# Antibody swaps against a bacterial DUF86 domain-containing protein

The target is a bacterial DUF86 domain-containing protein: MLRYNKDKVSKLIFEMQKALNRLDSISKIEKEEFLSNPDKIDSAKYNFILAIESAIDICNHTISHNGFRPPQDYADTFKVLAEQGILQEDFVNNLRNMVKFRNRLLFDFKK

The starting antibody Fv, numbered sequentially along each chain: VH: QVQLQESGAEVMKPGASVKISCKATGYTFVISFMEWMKQRPGGGLEYIGEIIPILNNIYYNEKFKGKATFTADTSSNTAYMQLSSLTSEDSAVYYCARDQDSRQYWGQGTTLTVSS VL: DIELTQSPATLSVTPGDSVSLSCRASQSILDYLHWYQQKSHEPPRLLIKYANQLVSGIPSRFSGSGSGTDFTLSINSVETEDFGMYFCGQDYGLTITFGGGTKLEIK

Computed backbone of the complex, before any changes:
Amino acid sequence: MLRYNKDKVSKLIFEMQKALNRLDSISKIEKEEFLSNPDKIDSAKYNFILAIESAIDICNHTISHNGFRPPQDYADTFKVLAEQGILQEDFVNNLRNMVKFRNRLLFDFKK
Amino acid sequence: QVQLQESGAEVMKPGASVKISCKATGYTFVISFMEWMKQRPGGGLEYIGEIIPILNNIYYNEKFKGKATFTADTSSNTAYMQLSSLTSEDSAVYYCARDQDSRQYWGQGTTLTVSS
Amino acid sequence: DIELTQSPATLSVTPGDSVSLSCRASQSILDYLHWYQQKSHEPPRLLIKYANQLVSGIPSRFSGSGSGTDFTLSINSVETEDFGMYFCGQDYGLTITFGGGTKLEIK
């Protein structure tokens, strides 16, 4: 049985949903208009980061509340849950790609 | 089925520029990483960098900054790499690869020969 | 950059032999180590992802092990089609790097 604080997880899901709703709005912009607008591109990047970080925070919350091994980095968060049988290995590989995507977006913001 | 088709072999003179293409089919091009690799004769693989087409997010390996320039045309699902100020050191096979599957899919390679 | 050191540089074997190829990282890369095969005039072919996950369509005689800094690719009962170059590659860091390769050749 997984232990977690329902109020904290609900807040993280809400933040994730808010970021996803903004991305959905951005996705309706015509492709050429979007690609020519740096402000809209930056907004999309920011909301991807927020959504991904919310997912990571939910996983970290679960890890800490169940006494699982501490992860070494963000992507290791998902491996910890796979070790406990909570996530499938193929799904973990998809989530690792999501974290790589987030890390590339953060590097771009250092400009 | 995922397929990466590169442009044909190039023979170039020193100081010129060349643009190599990689056309992607069988997956969602705009949201996937497209990576570029260099392999000199008898040598190992070198990572040049990558692009995420939809976000125009680009990373260059420091060794290739100023040498390589990445672009993408999302309407034709084609990534491009331009190599500038060519020297004999640029003679190599160049591959595009899809990162999302730990580089399971590679282009067939583009041979670049730089000679005077 | 994270350096990957492959050994041996060349491995001469007879078909039917079992072999192990080594890849050592200059720092921990967890399990972000992938193994590739390359034959002459062909692009690399992914064999093993994330240290030990066999790629669909790759024969079960290939296996991978290790984590952190020390990784091994094993081929049980080498077949004639297995001769060629083998590279390890890591994508733990921002800059992807590859080992120098191990040539598997017929004895």
């Amino acid at each position: 049985m997984l232990r977690y604080n329902k109020d904290k997880v609900s807040k993280l899901i809400f933040e994730m949903q808010k970021a996803l709703n903004r991305l959905d709005s951005i996705s309706k912009i015509e492709k050429e208009e979007f690609l020519s607008n740096p402000d809209k591109i930056d907004s999309a990047k920011y909301n991807f980061i927020l959504a991904i970080e919310s997912a990571i925070d939910i996983c970290n919350h679960t890890i800490s509340h169940n006494g699982f091994r501490p992860p070494q980095d963000y992507a290791d968060t998902f491996k910890v849950l796979a070790e406990q049988g909570i996530l499938q290995e193929d799904f973990v590989n998809n989530l690792r790609n999501m974290v790589k995507f987030r890390n590339r977006l953060l590097f771009d913001f250092k400009k | 089925q995922v397929q990466l088709q590169e442009s044909g072999a190039e023979v170039m003179k020193p100081g010129a520029s060349v643009k190599i293409s990689c056309k992607a089919t069988g997956y969602t091009f705009v949201i996937s990483f497209m990576e570029w690799m260099k392999q000199r004769p008898g040598g190992g693989l070198e990572y040049i960098g990558e692009i995420i087409p939809i976000l125009n997010n680009i990373y260059y390996n420091e060794k290739f900054k100023g040498k390589a320039t990445f672009t993408a045309d999302t309407s034709s699902n084609t990534a491009y790499m331009q190599l500038s100020s060519l020297t004999s050191e640029d003679s190599a096979v160049y591959y595009c690869a899809r990162d999302q599957d730990s580089r399971q899919y590679w282009g067939q390679g583009t041979t670049l020969t730089v000679s005077s | 950059d994270i350096e990957l050191t492959q050994s041996p540089a060349t491995l001469s074997v007879t078909p039917g032999d079992s072999v192990s190829l080594s890849c050592r990282a200059s720092q921990s890369i967890l399990d972000y180590l992938h193994w590739y095969q390359q034959k002459s005039h062909e692009p690399p072919r992914l064999l093993i992802k994330y240290a030990n996950q066999l790629v669909s369509g790759i024969p079960s005689r290939f296996s991978g092990s290790g984590s952190g800094t020390d990784f091994t690719l094993s081929i049980n009962s080498v077949e004639t089609e297995d001769f060629g170059m083998y590279f390890c590659g890591q994508d733990y860091g921002l800059t992807i790097t590859f080992g120098g390769g191990t040539k598997l050749e017929i004895k």

All structures and binding effects here are computed rather than measured, and they could be mistaken.

## 1. Heavy-chain N57R+D99T+R103K

Q: May I ask whether heavy-chain N57R+D99T+R103K is bad news for binding?

A: Yes, the prediction is bad news, and the starting design stays. The candidate cannot be placed reliably on the target, so its contacts are unknown. Before the swaps, CDR-H2 Asn57 rests against target Asp108, while in CDR-H3, Asp99 forms a salt bridge with target Lys100 and Arg103 sits near that same positive charge. Losing the bridge may hurt, but the three swaps cannot be separated.

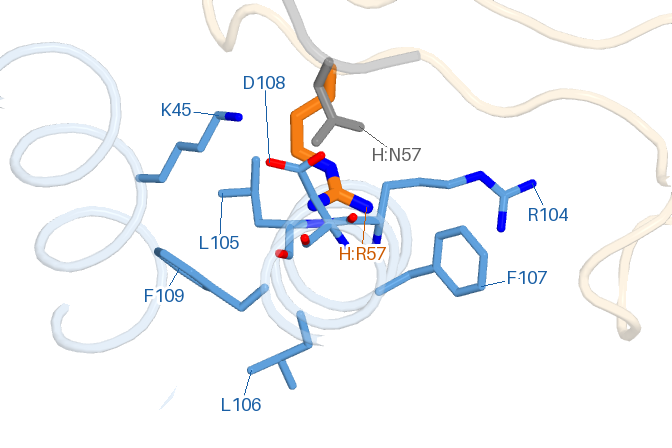
Heavy-chain N57R, laid onto the earlier design's pose near target Arg104 and Asp108, with the old side chain gray, the new one orange and target residues blue. Dashes in these pictures mark polar contacts in a single prediction; a bond that most other predictions lack is treated as absent in the text.

## 2. Heavy-chain V30G

Q: Is the heavy-chain V30G variant a stronger binder than the starting design?

A: Yes, it is predicted to be stronger, and it becomes the best design so far. Neither valine nor glycine at this CDR-H1 position keeps up any contact with the target, so contacts do not explain the gain. Perhaps glycine's backbone freedom helps the loop settle.

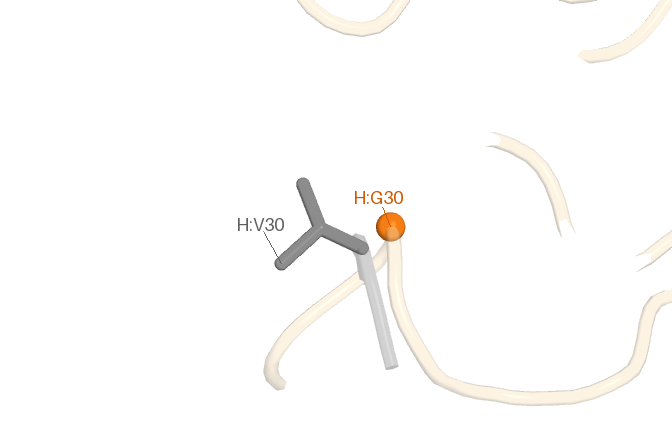
Heavy-chain V30G, with no target residue close enough to draw.

## 3. Heavy-chain E50D

Q: Suppose we drop heavy-chain E50D from the panel. Would we miss a better binder?

A: Yes, it is predicted to bind better, so we keep it. In CDR-H2, Asp50 retains the salt bridge to target Arg104 but no longer presses against it. Heavy-chain Asn57 gives up contacts with target Leu105 and Asp108 to hydrogen-bond with Arg104, and heavy-chain Leu55 trades target Lys45 for Phe34. The shorter acid may give the arginine room to meet other partners.

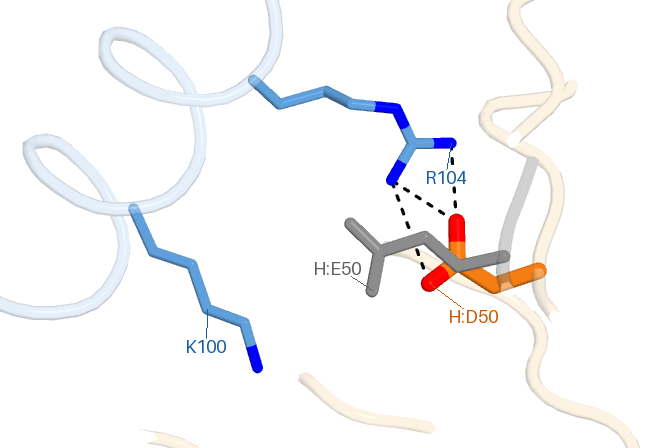
Heavy-chain E50D with target Lys100 and Arg104.

## 4. Heavy-chain T28D

Q: Would heavy-chain T28D tighten or loosen the grip on the target?

A: Neither, by the prediction, and Thr28 stays. This CDR-H1 position makes no lasting target contact with either side chain, so the added charge apparently finds no partner.

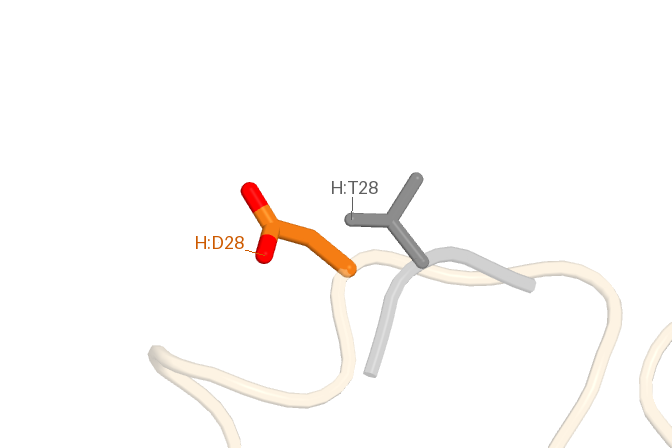
Heavy-chain T28D, with no target residue within drawing range.

## 5. Heavy-chain F33L+N57R and light-chain Y92P

Q: Is heavy-chain F33L+N57R with light-chain Y92P bad news for binding?

A: Yes, predicted binding falls, and we keep none of them. In CDR-H1, Leu33 still meets target Lys100 and Arg104 but loses the contact that Phe33 has with target Phe101. Heavy-chain Leu55 loses Phe101 too. Heavy-chain Arg57 gains a salt bridge to target Asp108, while CDR-L3 Pro92 gives up a faint touch on target Asp73. Uncovering Phe101 may cost more than the bridge earns, though no swap is isolated.

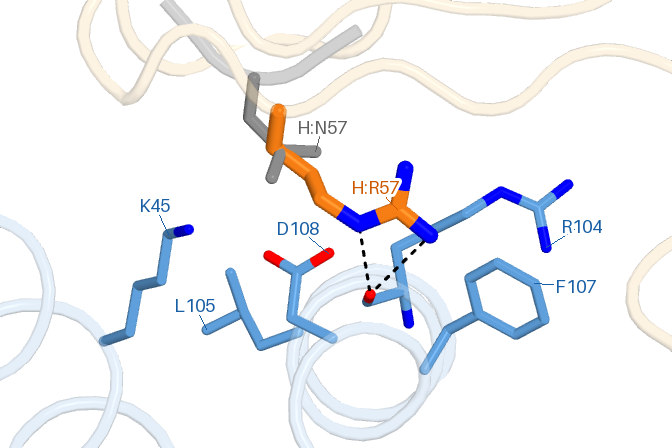
Heavy-chain N57R near target Arg104, Phe107 and Asp108.

## 6. Light-chain Y50V

Q: Does the light-chain Y50V variant bind more strongly than the best design so far?

A: No, the two are predicted to be equivalent, and Tyr50 stays. In CDR-L2, tyrosine lies against target Asn93 and Arg96, whereas valine reaches only Arg96. Light-chain Tyr32 may make up the difference by meeting Arg96 and hydrogen-bonding to target Asp73.

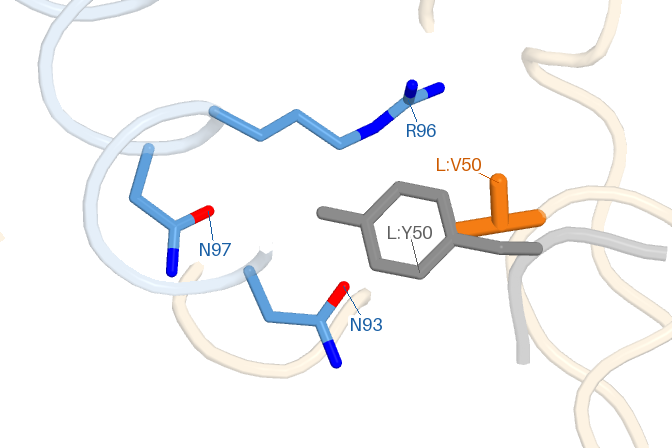
Light-chain Y50V with target Asn93, Arg96 and Asn97.

## 7. Heavy-chain L55F

Q: If we drop heavy-chain L55F, do we miss a better binder?

A: Yes, modelled binding improves, and we carry it forward. In CDR-H2, Leu55 touches target Phe34 and Phe101. Phe55 nestles among target Ile41, Ala44, Lys45, Phe48, Phe101 and Leu105, while heavy-chain Ile54 takes over Phe34. The broad ring seems to fill this largely hydrophobic patch between helices better, outweighing a lost contact between heavy-chain Tyr59 and target Phe107.

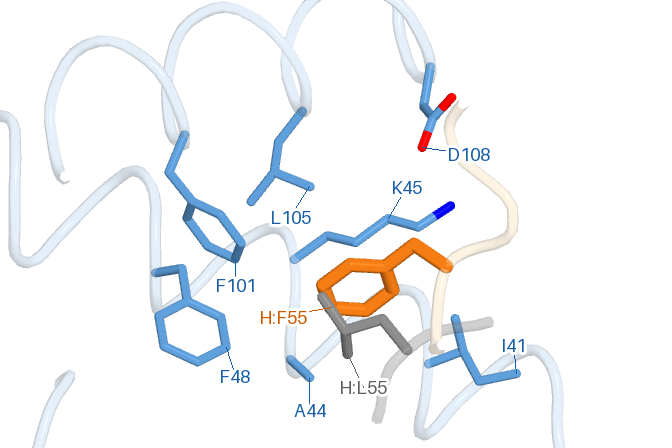
Heavy-chain L55F among target Ile41, Ala44, Lys45, Phe48, Phe101 and Leu105.

## 8. Heavy-chain Y59H

Q: Does heavy-chain Y59H tighten or loosen the hold?

A: Neither is expected, so Tyr59 remains. Both rings merely graze target Arg104 from CDR-H2, probably too lightly for the choice to matter here.

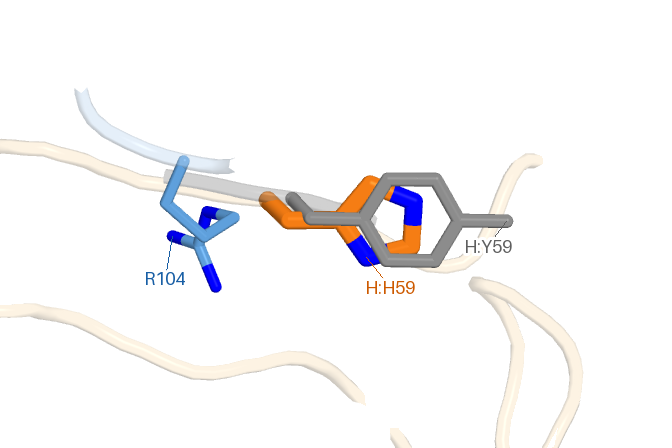
Heavy-chain Y59H beside target Arg104.

## 9. Heavy-chain D50E

Q: Would going back with heavy-chain D50E be bad news for binding?

A: Yes, the computed news is bad, and Asp50 stays. The longer glutamate forms salt bridges with both target Lys100 and Arg104, but it presses against the arginine again, and heavy-chain Asn57 loses its hydrogen bonds there. As in candidate 3, the short acid seems to suit the network around Arg104, and an extra salt bridge does not compensate.

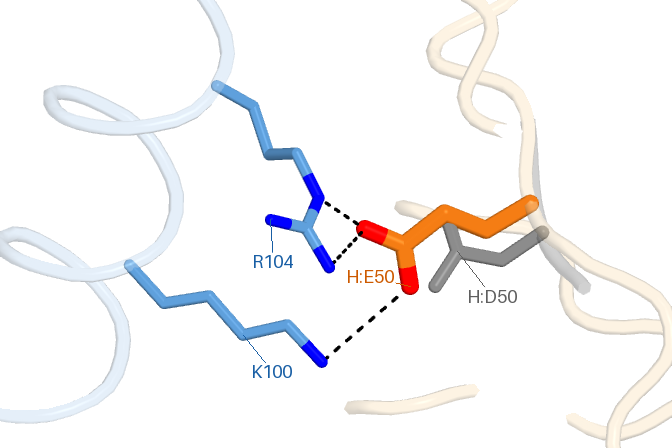
Heavy-chain D50E with target Lys100 and Arg104.

## 10. Heavy-chain F33W

Q: Is the heavy-chain F33W variant stronger than the best design so far?

A: No, it is predicted to be weaker, and we retain Phe33. Tryptophan meets the same target residues: Lys100, Phe101 and Arg104. However, heavy-chain Asn57 leaves Arg104 for target Lys45 and Asp108, while heavy-chain Tyr47 picks up a hydrogen bond to the arginine. The larger ring may disturb its surroundings without reaching anything new.

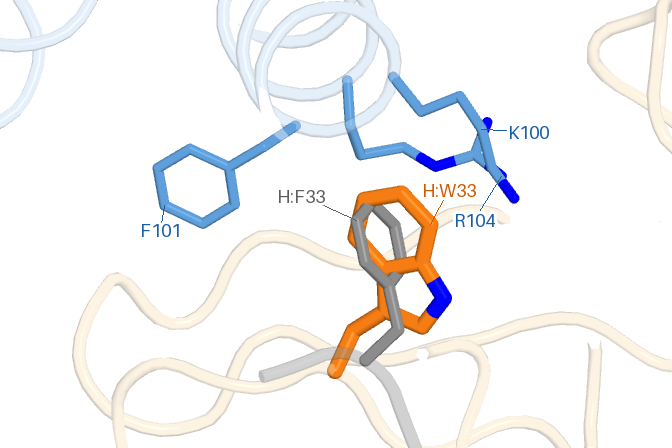
Heavy-chain F33W against target Lys100, Phe101 and Arg104.

## 11. Heavy-chain F55L+D101A and light-chain L30R

Q: Would dropping heavy-chain F55L+D101A with light-chain L30R mean missing a better binder?

A: No, drop it; predicted binding declines sharply. No trustworthy bound arrangement emerges, so we know only the old contacts. CDR-H3 Asp101 just brushes target Asn97, and CDR-L1 Leu30 skims target Gln72 and Asp73. Removing the well-seated heavy-chain Phe55 is a plausible cause, given candidate 7, but earlier designs tolerate leucine there, so the other swaps may contribute.

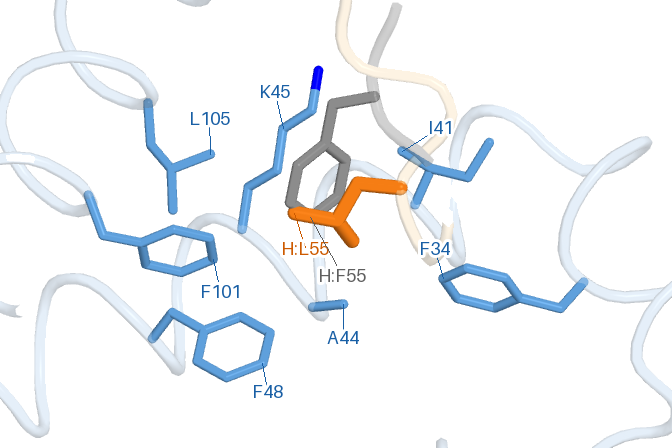
Heavy-chain F55L near target Phe34, Ile41, Phe48, Phe101 and Leu105.

## 12. Heavy-chain I31F+N57T and light-chain Y92N

Q: Would heavy-chain I31F+N57T with light-chain Y92N tighten or loosen the grip?

A: Tighten it, in the prediction, and all three enter the best design so far. In CDR-H1, Ile31 hardly reaches target Phe101, whereas Phe31 leans on target Phe48, extending the hydrophobic contact. Heavy-chain Thr57 gives up asparagine's hydrogen bonds to target Arg104 but still touches it and keeps a bond to target Asp108. Heavy-chain Tyr47 and Tyr59 now engage Arg104. Light-chain Asn92 has no steady contact, while light-chain Tyr32 bonds to target Asp73. This candidate alone cannot divide the credit.

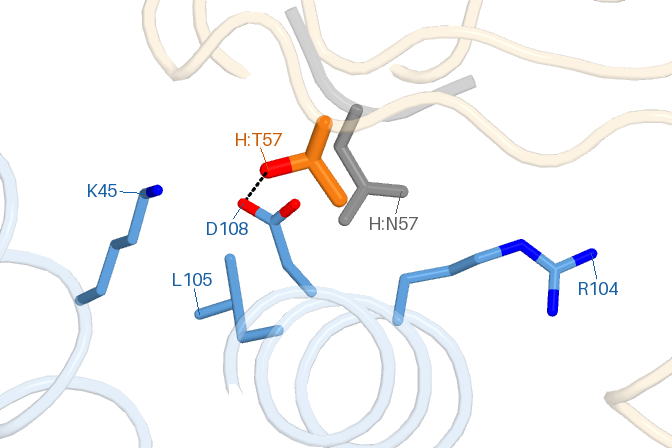
Heavy-chain N57T near target Lys45, Arg104, Leu105 and Asp108.

## 13. Light-chain G93L

Q: May I ask whether light-chain G93L is bad news for binding?

A: Yes, modelled binding worsens, so Gly93 stays. In CDR-L3, the glycine backbone hydrogen-bonds to target Arg104, while leucine makes no lasting contact. Heavy-chain Thr57 and Gln100 also lose their bonds to target Asp108 and Asn97, respectively. A bulky residue may reshape the loop and shift the wider interface.

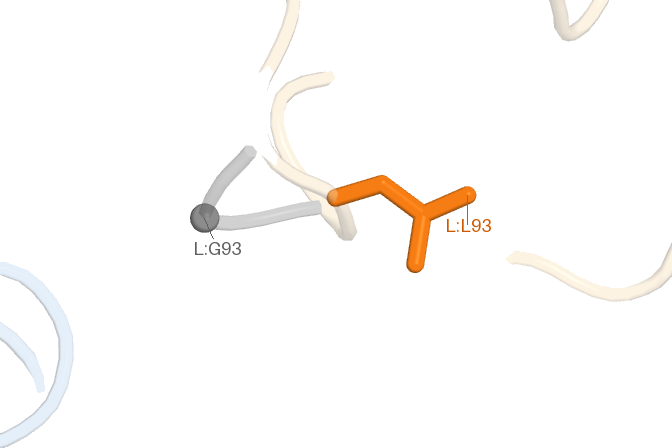
Light-chain G93L, with the old binder laid onto the new pose and no target residue close enough to draw.

## 14. Heavy-chain D50E and light-chain Q53Y+D91I

Q: Is the variant with heavy-chain D50E and light-chain Q53Y+D91I stronger than the best design so far?

A: No, it is predicted to be much weaker, and we set it aside. In CDR-L2, Tyr53 lies against target Glu89 and Asp90 but loses glutamine's hydrogen bonds to target Glu89 and Asn93. In CDR-L3, Ile91 forfeits aspartate's salt bridge to target Lys100. Heavy-chain Glu50 bridges to that lysine as well as to target Arg104, but is already unfavorable alone in candidate 9. The lost polar pairings may add to that cost.

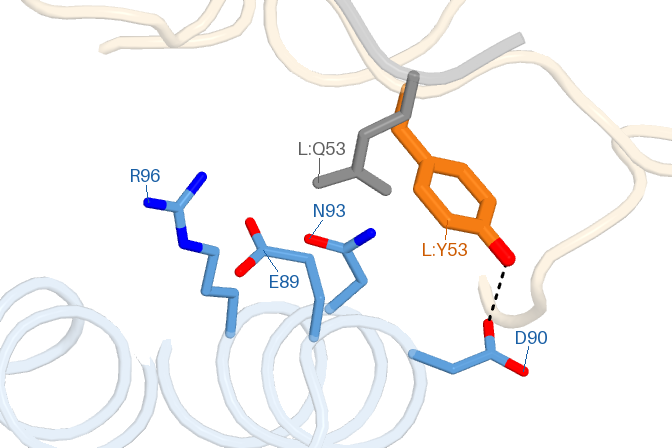
Light-chain Q53Y with target Glu89, Asp90, Asn93 and Arg96.

## 15. Light-chain L94E

Q: Suppose light-chain L94E leaves the panel. Do we miss a better binder?

A: No, it is expected to bind about the same, and Leu94 stays. This CDR-L3 residue holds target Arg104 through its backbone, which glutamate does equally well, without forming a salt bridge. Light-chain Gly93 loses its bond to Arg104, perhaps offset by a new bridge from heavy-chain Asp50 to target Lys100.

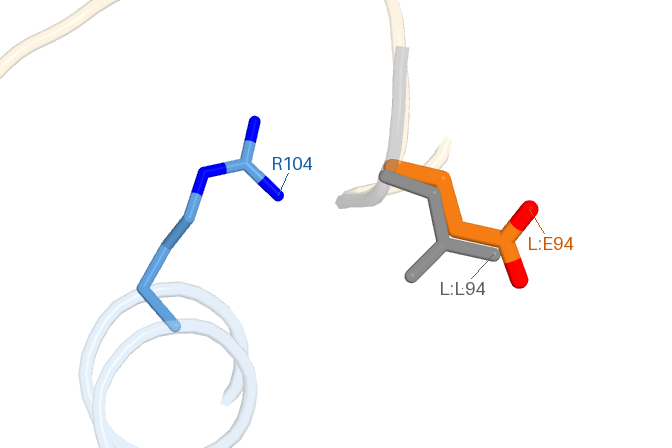
Light-chain L94E beside target Arg104.

## 16. Heavy-chain T57N

Q: Would reverting with heavy-chain T57N tighten or loosen the hold?

A: Loosen it, by the prediction, so we keep Thr57. Asparagine regains its hydrogen bonds to target Arg104 but lets go of target Asp108. Heavy-chain Tyr47 and Tyr59 lose Arg104, and heavy-chain Gln100 loses target Asn97. This single swap shows threonine's own value in this design, perhaps because it leaves the arginine accessible to the tyrosines.

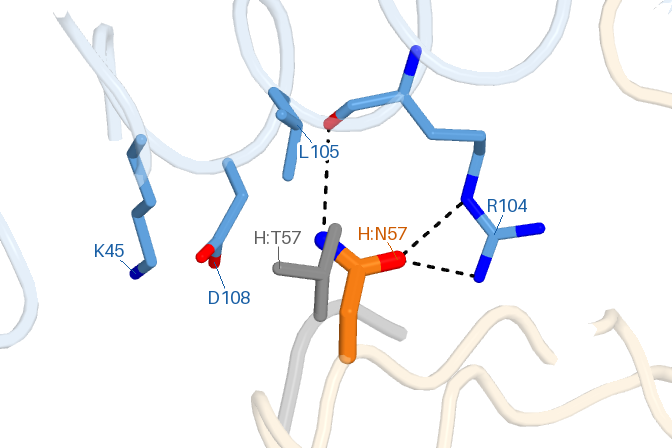
Heavy-chain T57N near target Arg104 and Asp108.

## 17. Heavy-chain T57L+D99L and light-chain Y32L

Q: Is heavy-chain T57L+D99L with light-chain Y32L bad news for binding?

A: Yes, very bad news in the prediction, and none is kept. The complex is too uncertain to show new contacts. Leucine's side chain cannot reproduce the hydrogen bond from heavy-chain Thr57 to target Asp108, the salt bridge from heavy-chain Asp99 to target Lys100, or the hydrogen bond from CDR-L1 Tyr32 to target Asp73. Any or all of these losses could matter.

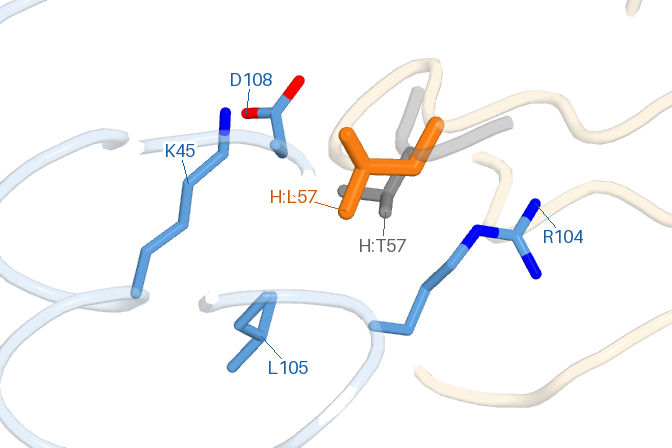
Heavy-chain T57L near target Lys45, Arg104, Leu105 and Asp108.

## The best design overall

Candidate 12 comes out on top, carrying heavy-chain V30G+I31F+E50D+L55F+N57T and light-chain Y92N. It is predicted to bind far better than the starting design, with a confidently modelled interface.

Its sequence: VH: QVQLQESGAEVMKPGASVKISCKATGYTFGFSFMEWMKQRPGGGLEYIGDIIPIFNTIYYNEKFKGKATFTADTSSNTAYMQLSSLTSEDSAVYYCARDQDSRQYWGQGTTLTVSS VL: DIELTQSPATLSVTPGDSVSLSCRASQSILDYLHWYQQKSHEPPRLLIKYANQLVSGIPSRFSGSGSGTDFTLSINSVETEDFGMYFCGQDNGLTITFGGGTKLEIK

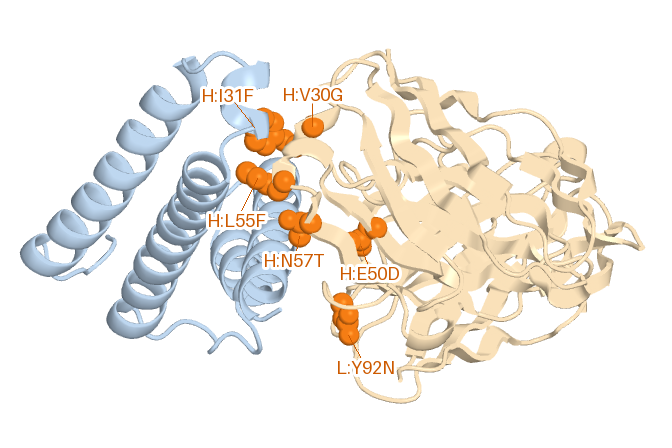
The whole final complex, with the target pale blue, the binder pale orange and side chains that differ from the start as orange spheres.

## What this target wants from a binder

The predictions favor aromatic rings on the hydrophobic patch around target Phe48 and Phe101. Heavy-chain Phe55 has the clearest support, with Phe33 and Phe31 alongside, although Phe31 is never tested alone. Tryptophan at heavy-chain 33 appears too large.

Around target Arg104, they favor compact side chains: aspartate at heavy-chain 50, threonine at heavy-chain 57, which also bonds to target Asp108, and glycine at light-chain 93. Glycine is also preferred at heavy-chain 30, for reasons the contacts leave open.

They also favor keeping acids near target Lys100, at heavy-chain 99 and light-chain 91, and hydrogen-bonding side chains at light-chain 32 and 53, though that evidence comes only from combined swaps. Heavy-chain 28 and 59 and light-chain 50 and 94 tolerate the swaps tried. The things to avoid are crowding Arg104, replacing polar partners with hydrophobic side chains, and assuming that another salt bridge must improve predicted binding.